User: The target is large ribosomal RNA subunit accumulation protein YceD, from Echinimonadaceae.

Target sequence: MSLDPVRSAQKQQSFDGVIPHSALSRLAEMALPEGRVEVTLACDRDEQNLAVLRAQIRTQLQLECQRCNHPFIEDIELDVTFSPVRDDEAAEQLPAGYEPVMLSDADDVNIHQLIEDEVLLAVPFAPMHDEASCEQSSHMSWGEIDEAAEEKPNPFAVLSKLKNSEE

Starting binder sequence: VIIISLLILIKEELEERSEEEEEEEIIELIIQIEQAMKNMQKLISIARKTESDGGPGKSILIRRLYKKIYIFFIYLIITMRRRQ

Backbone model:
Amino acid sequence: MSLDPVRSAQKQQSFDGVIPHSALSRLAEMALPEGRVEVTLACDRDEQNLAVLRAQIRTQLQLECQRCNHPFIEDIELDVTFSPVRDDEAAEQLPAGYEPVMLSDADDVNIHQLIEDEVLLAVPFAPMHDEASCEQSSHMSWGEIDEAAEEKPNPFAVLSKLKNSEE
Amino acid sequence: VIIISLLILIKEELEERSEEEEEEEIIELIIQIEQAMKNMQKLISIARKTESDGGPGKSILIRRLYKKIYIFFIYLIITMRRRQ
């Protein structure tokens, strides 16, 4: 699926869509091929008259936990602002907070490829699900690591994890 | 890539330490590094195939991937410093 981002920004168009994981062949190399990606794409011009595409991307990835080898669901939720560019020089000149996206020779952007790139970048390098034990991580708090994010996400003196005890 | 080589060295150093002390946390770090390197190599391969389709430009995807790899490396360095 292709989109003319300059024209869509001129018209201030907004799109809601669902992309099945089966349409994303590169993602299948990183995740089990079940599910879909939900996309909201708002095209506009910013105050500098740049064409922008504001994307909200939501999907659930079925990954294999590297600790227990069981499948689990990883929730991915992304909010990205893209701006179309024709070359690397223009890409480097974009304001902070904008992700460049290369225009084709026909001045189009491949939406499926763009969304797939973002999801691929969001896949954890070492996927591990939270402990299935109920309490400490199942509250679905938004930033489960925010309590120690700046200091070190690493172990406090008190090991909050399991002790080395066997049955 | 040079950062991946550094990850290999870190993994080997952690494997030596796991025989001596604090084995649970060190073992978990070793597992994370090993899996991360597998997934990094997969993503690099995917990104290179994508760029050969799109022409010679060193792709925006490759650049963003290397940045993500660097951030993971920094996370490991910080984590290892706290366990020293």
């Amino acid at each position: 699926m292709s989109l003319d981002p300059v024209r869509s920004a001129q018209k201030q168009q907004s799109f809601d869509g669902v992309i099945p994981h089966s349409a994303l062949s590169r993602l299948a190399e990183m995740a089990l091929p079940e599910g879909r990606v939900e996309v909201t794409l708002a095209c506009d011009r910013d105050e500098q008259n740049l064409a922008v595409l504001r994307a909200q991307i939501r999907t659930q990835l079925q990954l294999e936990c590297q600790r227990c080898n069981h499948p689990f669901i990883e929730d991915i939720e992304l909010d990205v602002t893209f701006s179309p560019v024709r070359d690397d020089e223009a890409a480097e000149q974009l304001p902070a907070g904008y992700e460049p996206v290369m225009l084709s020779d026909a001045d189009d952007v491949n939406i499926h490829q763009l969304i797939e790139d973002e999801v691929l970048l969001a896949v954890p390098f070492a996927p591990m699900h939270d402990e299935a034990s109920c309490e400490q991580s199942s509250h679905m708090s938004w930033g489960e690591i925010d309590e120690a994010a700046e200091e070190k996400p690493n172990p406090f003196a008190v090991l909050s994890k399991l002790k080395n005890s066997e049955e | 890539v040079i950062i991946i080589s550094l990850l290999i060295l870190i993994k080997e150093e952690l494997e030596e330490r796991s025989e001596e002390e604090e084995e649970e946390e060190i073992i978990e770090l070793i597992i994370q590094i090993e899996q991360a390197m597998k997934n990094m190599q997969k993503l690099i391969s995917i990104a290179r195939k994508t760029e050969s389709d799109g022409g010679p430009g060193k792709s925006i995807l490759i650049r963003r991937l290397y940045k993500k790899i660097y951030i993971f490396f920094i996370y490991l360095i910080i984590t290892m410093r706290r366990r020293q």

Expert: All structures and binding effects here are computational predictions, with no experimental measurements behind them.

User: What happens when the binder takes M to R at position 40, I to P at 69 and R to Y at 82?

Expert: This design is predicted to bind more weakly, so the start remains the running best. Binder M40 and I69 both rest against target F125. R40 still reaches that ring, but P69 does not, and the pose shifts. Position 82 has no lasting contact either way. Proline may disrupt the binder's third helix, though its effect is not isolated.

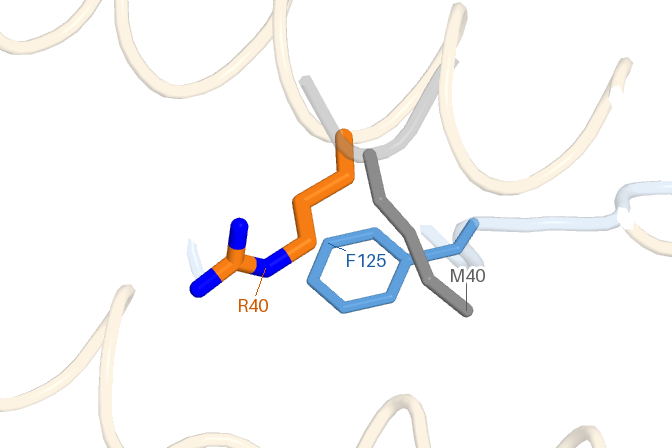
M to R at position 40 beside target F125, with the old side chain gray, the new one orange and target residues blue. Dashes in these pictures mark polar contacts in a single prediction; the text follows the consensus of the predictions, so the two can differ.

User: What about I to L at position 60?

Expert: The mutation is predicted to boost binding, and the design becomes the running best. Like isoleucine, L60 sits against target P100 and M102, but the pose shifts and binder S59 gains a hydrogen bond to target D117. Leucine's different branching may suit this hydrophobic patch better.

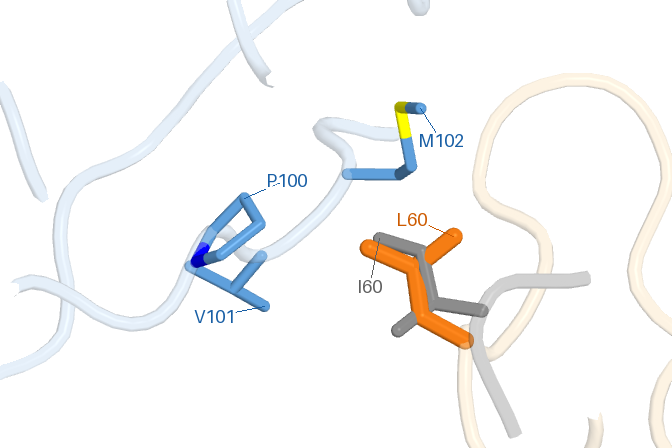
I to L at position 60, with target P100, V101 and M102.

User: And G to Q at position 57 with L to Y at 61?

Expert: The pair is computed to be strongly unfavorable and is dropped. Where glycine only grazes the target, Q57 hydrogen-bonds to the backbone of target M102. Y61 keeps leucine's contacts with target D117 and L121, but the binder moves, losing its S59 hydrogen bond and the contact between its L65 and target F125. Tyrosine may be too bulky here, although either mutation could be responsible.

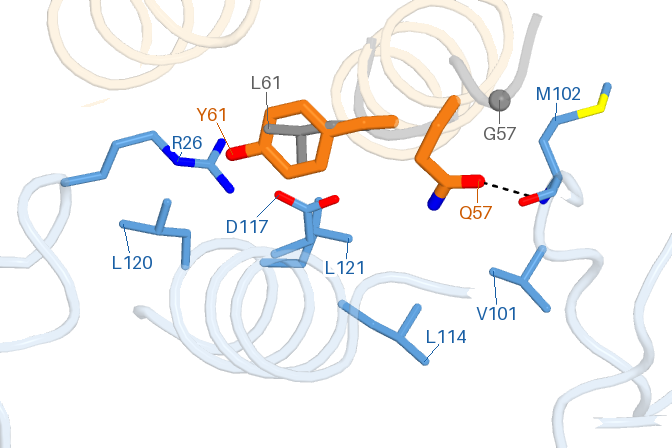
L to Y at position 61 and G to Q at 57, with target residues including M102, D117 and L121.

User: How does S to L at position 59 fare?

Expert: It is predicted to diminish binding sharply, so serine stays. Leucine cannot make serine's hydrogen bond to target D117, and a larger, greasy group may fit poorly beside that carboxylate. This is only an inference, because the variant has no reliable pose.

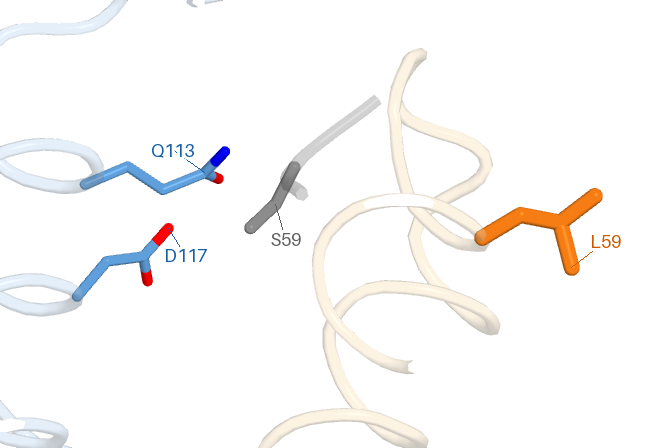
S to L at position 59, laid onto the earlier pose, with target Q113 and D117.

User: Suppose the binder takes L to M at position 43 and K to V at 68?

Expert: Binding is predicted to be weaker, and the running best stands. Binder L43 touches target M30, L120 and F125, whereas M43 keeps only L120. V68 still meets F125 but lacks lysine's hydrogen bonds to the backbone of target L121 and V123. Valine has no amino group to offer backbone carbonyls, though either loss could matter.

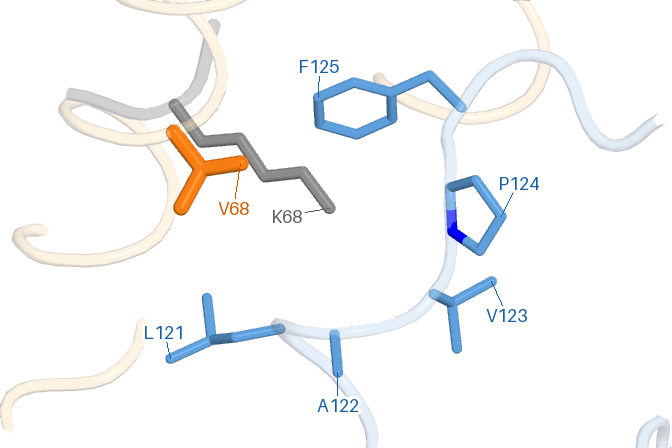
K to V at position 68, with target L121 through F125.

User: What does R to V at position 64 do?

Expert: This mutation is computed to be highly unfavorable and is discarded. Binder R64, in the third helix, forms salt bridges with target E99 and E118 while lying against L121. No dependable pose emerges with valine, but a short, uncharged side chain presumably leaves both glutamates without their partner.

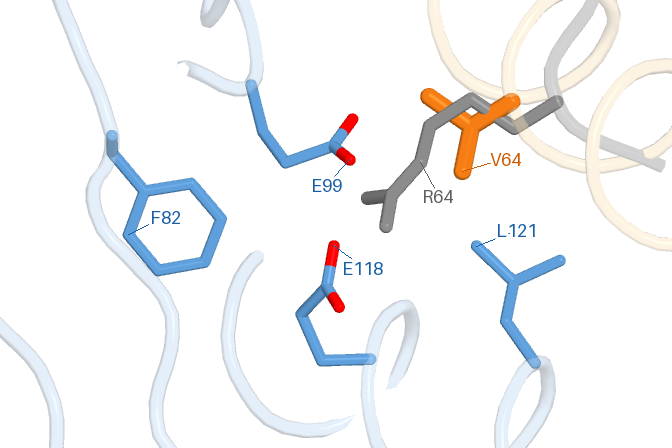
R to V at position 64, with target F82, E99, E118 and L121.

User: What about Q to F at position 32, Q to K at 35 and Y to E at 75?

Expert: The design is predicted to bind more tightly and becomes the running best, carrying all three forward. In the binder's second helix, Q32 only brushes the target, whereas F32 rests on target A126 and hydrogen-bonds through its backbone to Q66. K35 keeps glutamine's contact with target Q66 and adds a hydrogen bond to N69. Position 75 stays out of steady contact.

As the pose shifts, binder K42 gains a salt bridge with target E29. The hydrogen bond from binder S59 disappears, so it seems dispensable. No single mutation can take the credit.

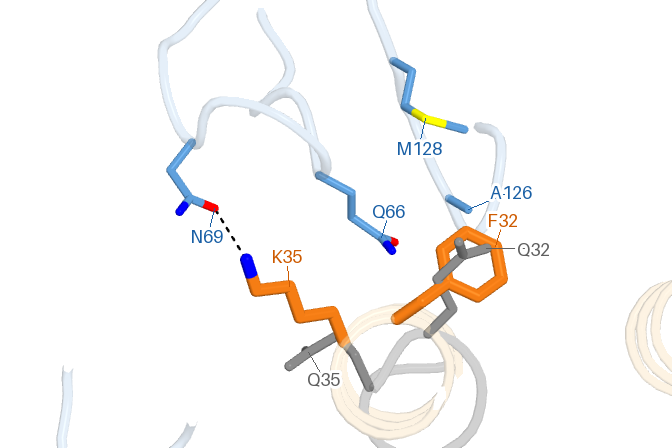
Q to K at position 35 and Q to F at 32, with target Q66, N69, A126 and M128.

User: And L to R at position 61?

Expert: Much weaker binding is predicted, so leucine stays. R61 forms a salt bridge with target D117, but gives up leucine's contact with target L121 and approaches the positively charged target R26. Binder T50 also loses its hold on R26. Repulsion and lost hydrophobic packing probably outweigh the new ion pair.

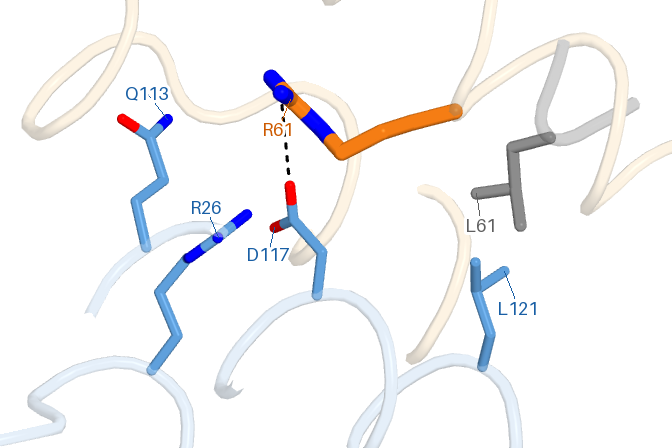
L to R at position 61, with target R26, Q113, D117 and L121.

User: How about I to V at position 46, L to F at 61 and I to N at 71?

Expert: Together they are predicted to diminish binding, and none is kept. The shorter V46 retains target R26 but loses L120. F61 picks up L120 alongside target D117 and L121, while position 71 has no lasting contact before or after. The ring may fit less well than leucine, but the other mutations cloud that reading.

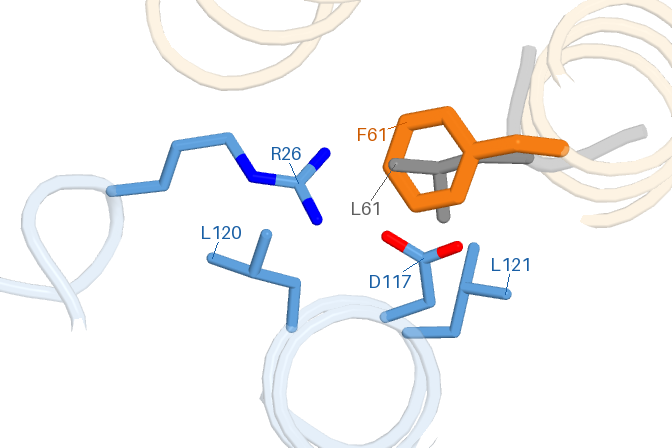
L to F at position 61, with target R26, D117, L120 and L121.

User: What comes of I to M at position 69?

Expert: Predicted binding is essentially unchanged, so the running best keeps isoleucine. Both side chains lie against target F125, suggesting that either hydrophobic shape serves at this spot.

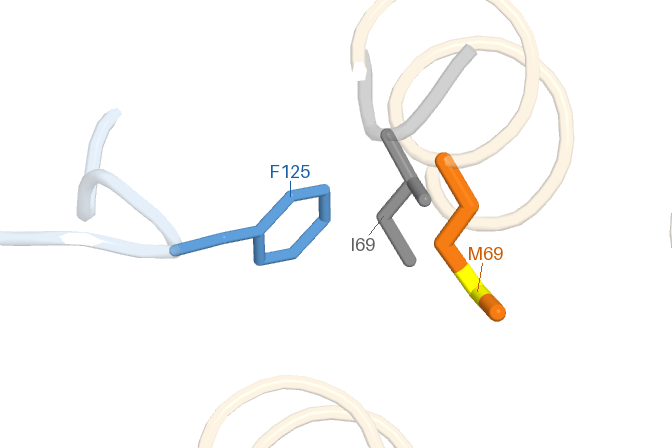
I to M at position 69, beside target F125.

User: And M to V at position 40, E to P at 51 and T to Q at 79?

Expert: The set is computed to be about neutral and is not adopted. V40 preserves methionine's contact with target F125, while loop position 51 and helix position 79 make no steady target contact. Binder K68 loses its hydrogen bond to target V123 but settles against L121, which may compensate.

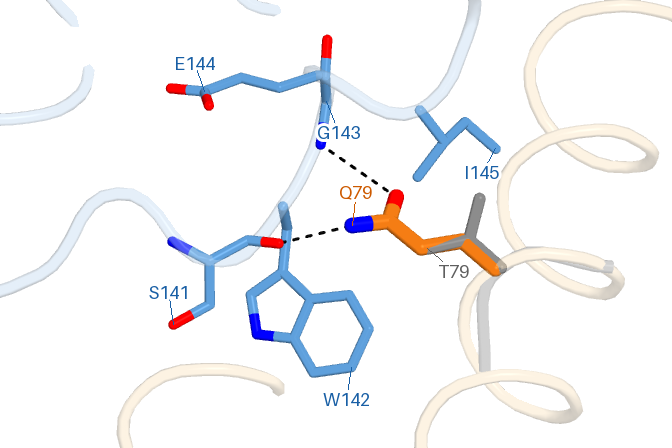
T to Q at position 79, with target S141 through I145.

User: What about A to V at position 36, L to W at 60 and I to T at 69?

Expert: This design is predicted to bind more weakly and is set aside. Binder A36 and I69 both sit against target F125, which V36 and T69 hardly reach. W60 keeps target P100 but trades M102 for A91 and a hydrogen bond to D88. Looser packing around F125 is a plausible cause, though the tryptophan may contribute.

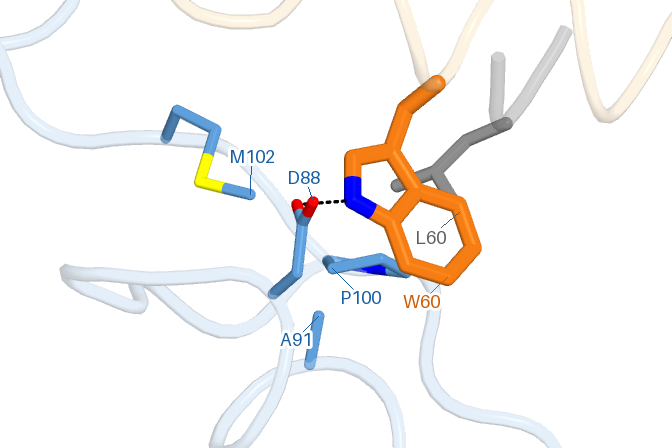
L to W at position 60, with target D88, A91, P100 and M102.

User: Suppose it takes A to T at position 36, M to W at 37 and N to F at 39?

Expert: The combination is computed to be unfavorable, leaving the running best in place. T36 keeps target F125 and adds a hydrogen bond to Q66, while W37 loses methionine's faint contact with target L162. F39 spreads over target V123, F125 and P127 but cannot make asparagine's hydrogen bond to the F125 backbone. Binder F32 and K68 also lose hydrogen bonds to target Q66 and V123, respectively. The added packing may not repay these polar losses.

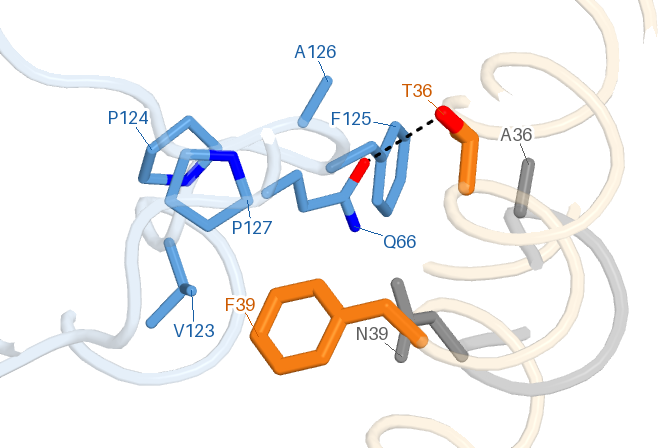
N to F at position 39 and A to T at 36, with target Q66 and V123 through P127.

User: How does G to Q at position 57 fare with L to F at 65?

Expert: The pair is predicted to boost binding, and both enter the running best. Unlike glycine, Q57 lies along target V101 and M102 and hydrogen-bonds to the M102 backbone. F65 extends leucine's contact with target L121 to L120 and F125, apparently filling a hydrophobic patch. Target R26 trades binder T50 for A47 and K49, and binder S52 gains a hydrogen bond to target Q113.

Neither mutation is isolated, but this result makes Y61 the likelier problem in the earlier design with Q57.

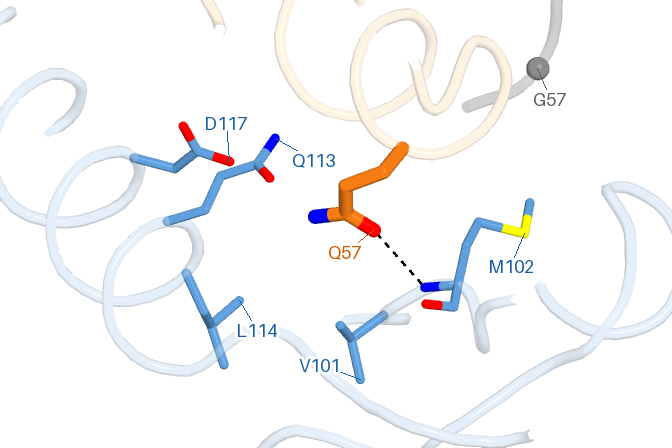
G to Q at position 57, with target V101, M102, Q113, L114 and D117.

User: And I to E at position 4, K to Y at 11 and L to V at 43?

Expert: Little change in binding is predicted, so none carries forward. In the binder's first helix, position 4 remains out of contact, while Y11 newly reaches target L159. V43 loses leucine's packing against target V123 and F125, only skimming the surface. The gain and loss may cancel, or both may be minor.

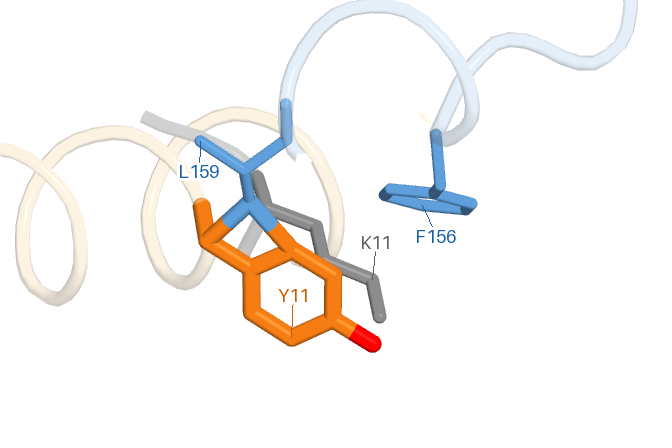
K to Y at position 11, with target F156 and L159.

User: What does A to R at position 47 do?

Expert: It is predicted to diminish binding greatly, so alanine stays. The backbone of binder A47 hydrogen-bonds to target R26. With arginine that bond disappears, the pose moves, and binder K49 loses R26 too, although T50 regains it. A long, positive side chain probably sits badly beside the target's own arginine.

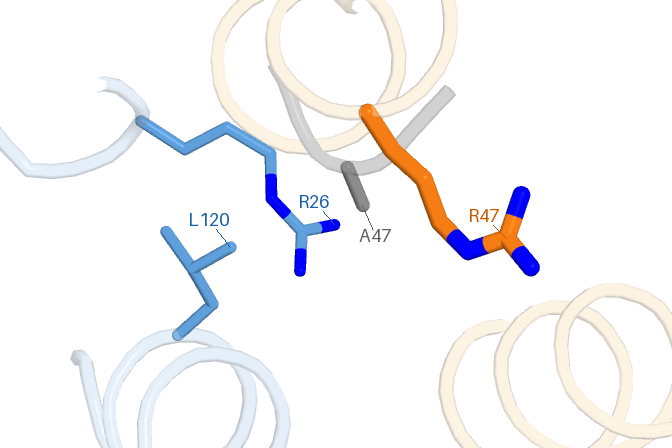
A to R at position 47, with target R26 and L120.

User: What about T to Q at position 79 alone?

Expert: The mutation is computed to be roughly neutral and is not kept. Threonine has no steady target contact, whereas Q79 meets target W142 and hydrogen-bonds to the G143 backbone. Why these additions bring no predicted gain is unclear from the contacts.

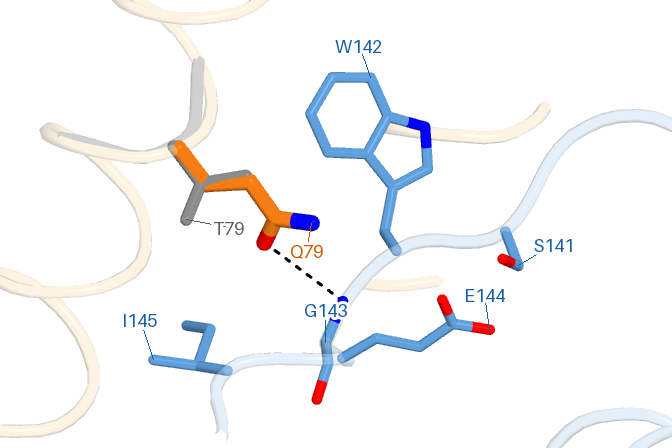
T to Q at position 79, near target residues including W142 and G143.

User: Which design is best overall, and what does this target want?

Expert: The best carries F32, K35, Q57, L60, F65 and E75. It is predicted to bind far more tightly than the start, with a confidently modelled interface.

Final binder sequence: VIIISLLILIKEELEERSEEEEEEEIIELIIFIEKAMKNMQKLISIARKTESDGGPQKSLLIRRFYKKIYIFFIELIITMRRRQ

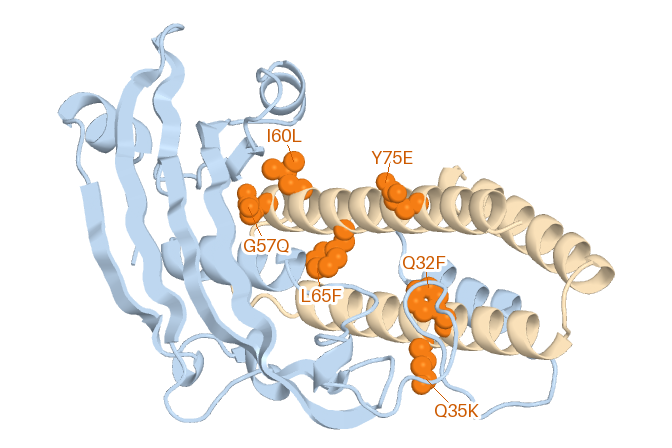
The final complex, with the target pale blue, the binder pale orange and side chains that differ from the start as orange spheres.

The predictions favor a hydrophobic cluster around target F125, supplied by binder M40, L43, F65, I69 and F72, with some tolerance at 40, 43 and 69. They also favor leucine at binder 60 against target P100 and M102, and at 61 against target L121.

Around that core, they favor well-placed polar groups: binder R64 between target E99 and E118, and binder N39, K68 and Q57 bonding to the target backbone. Binder F32 and K35 appear to suit the region around target Q66 and N69. Apart from R64, support for these residues comes from combined mutations.

The clearest things to avoid, by these predictions, are arginine at binder 47 or 61 near target R26, leucine at 59, and loss of the long, positive side chain at 64. Aromatic rings at 61 and proline or threonine at 69 are also suspect, though they appear only alongside other mutations.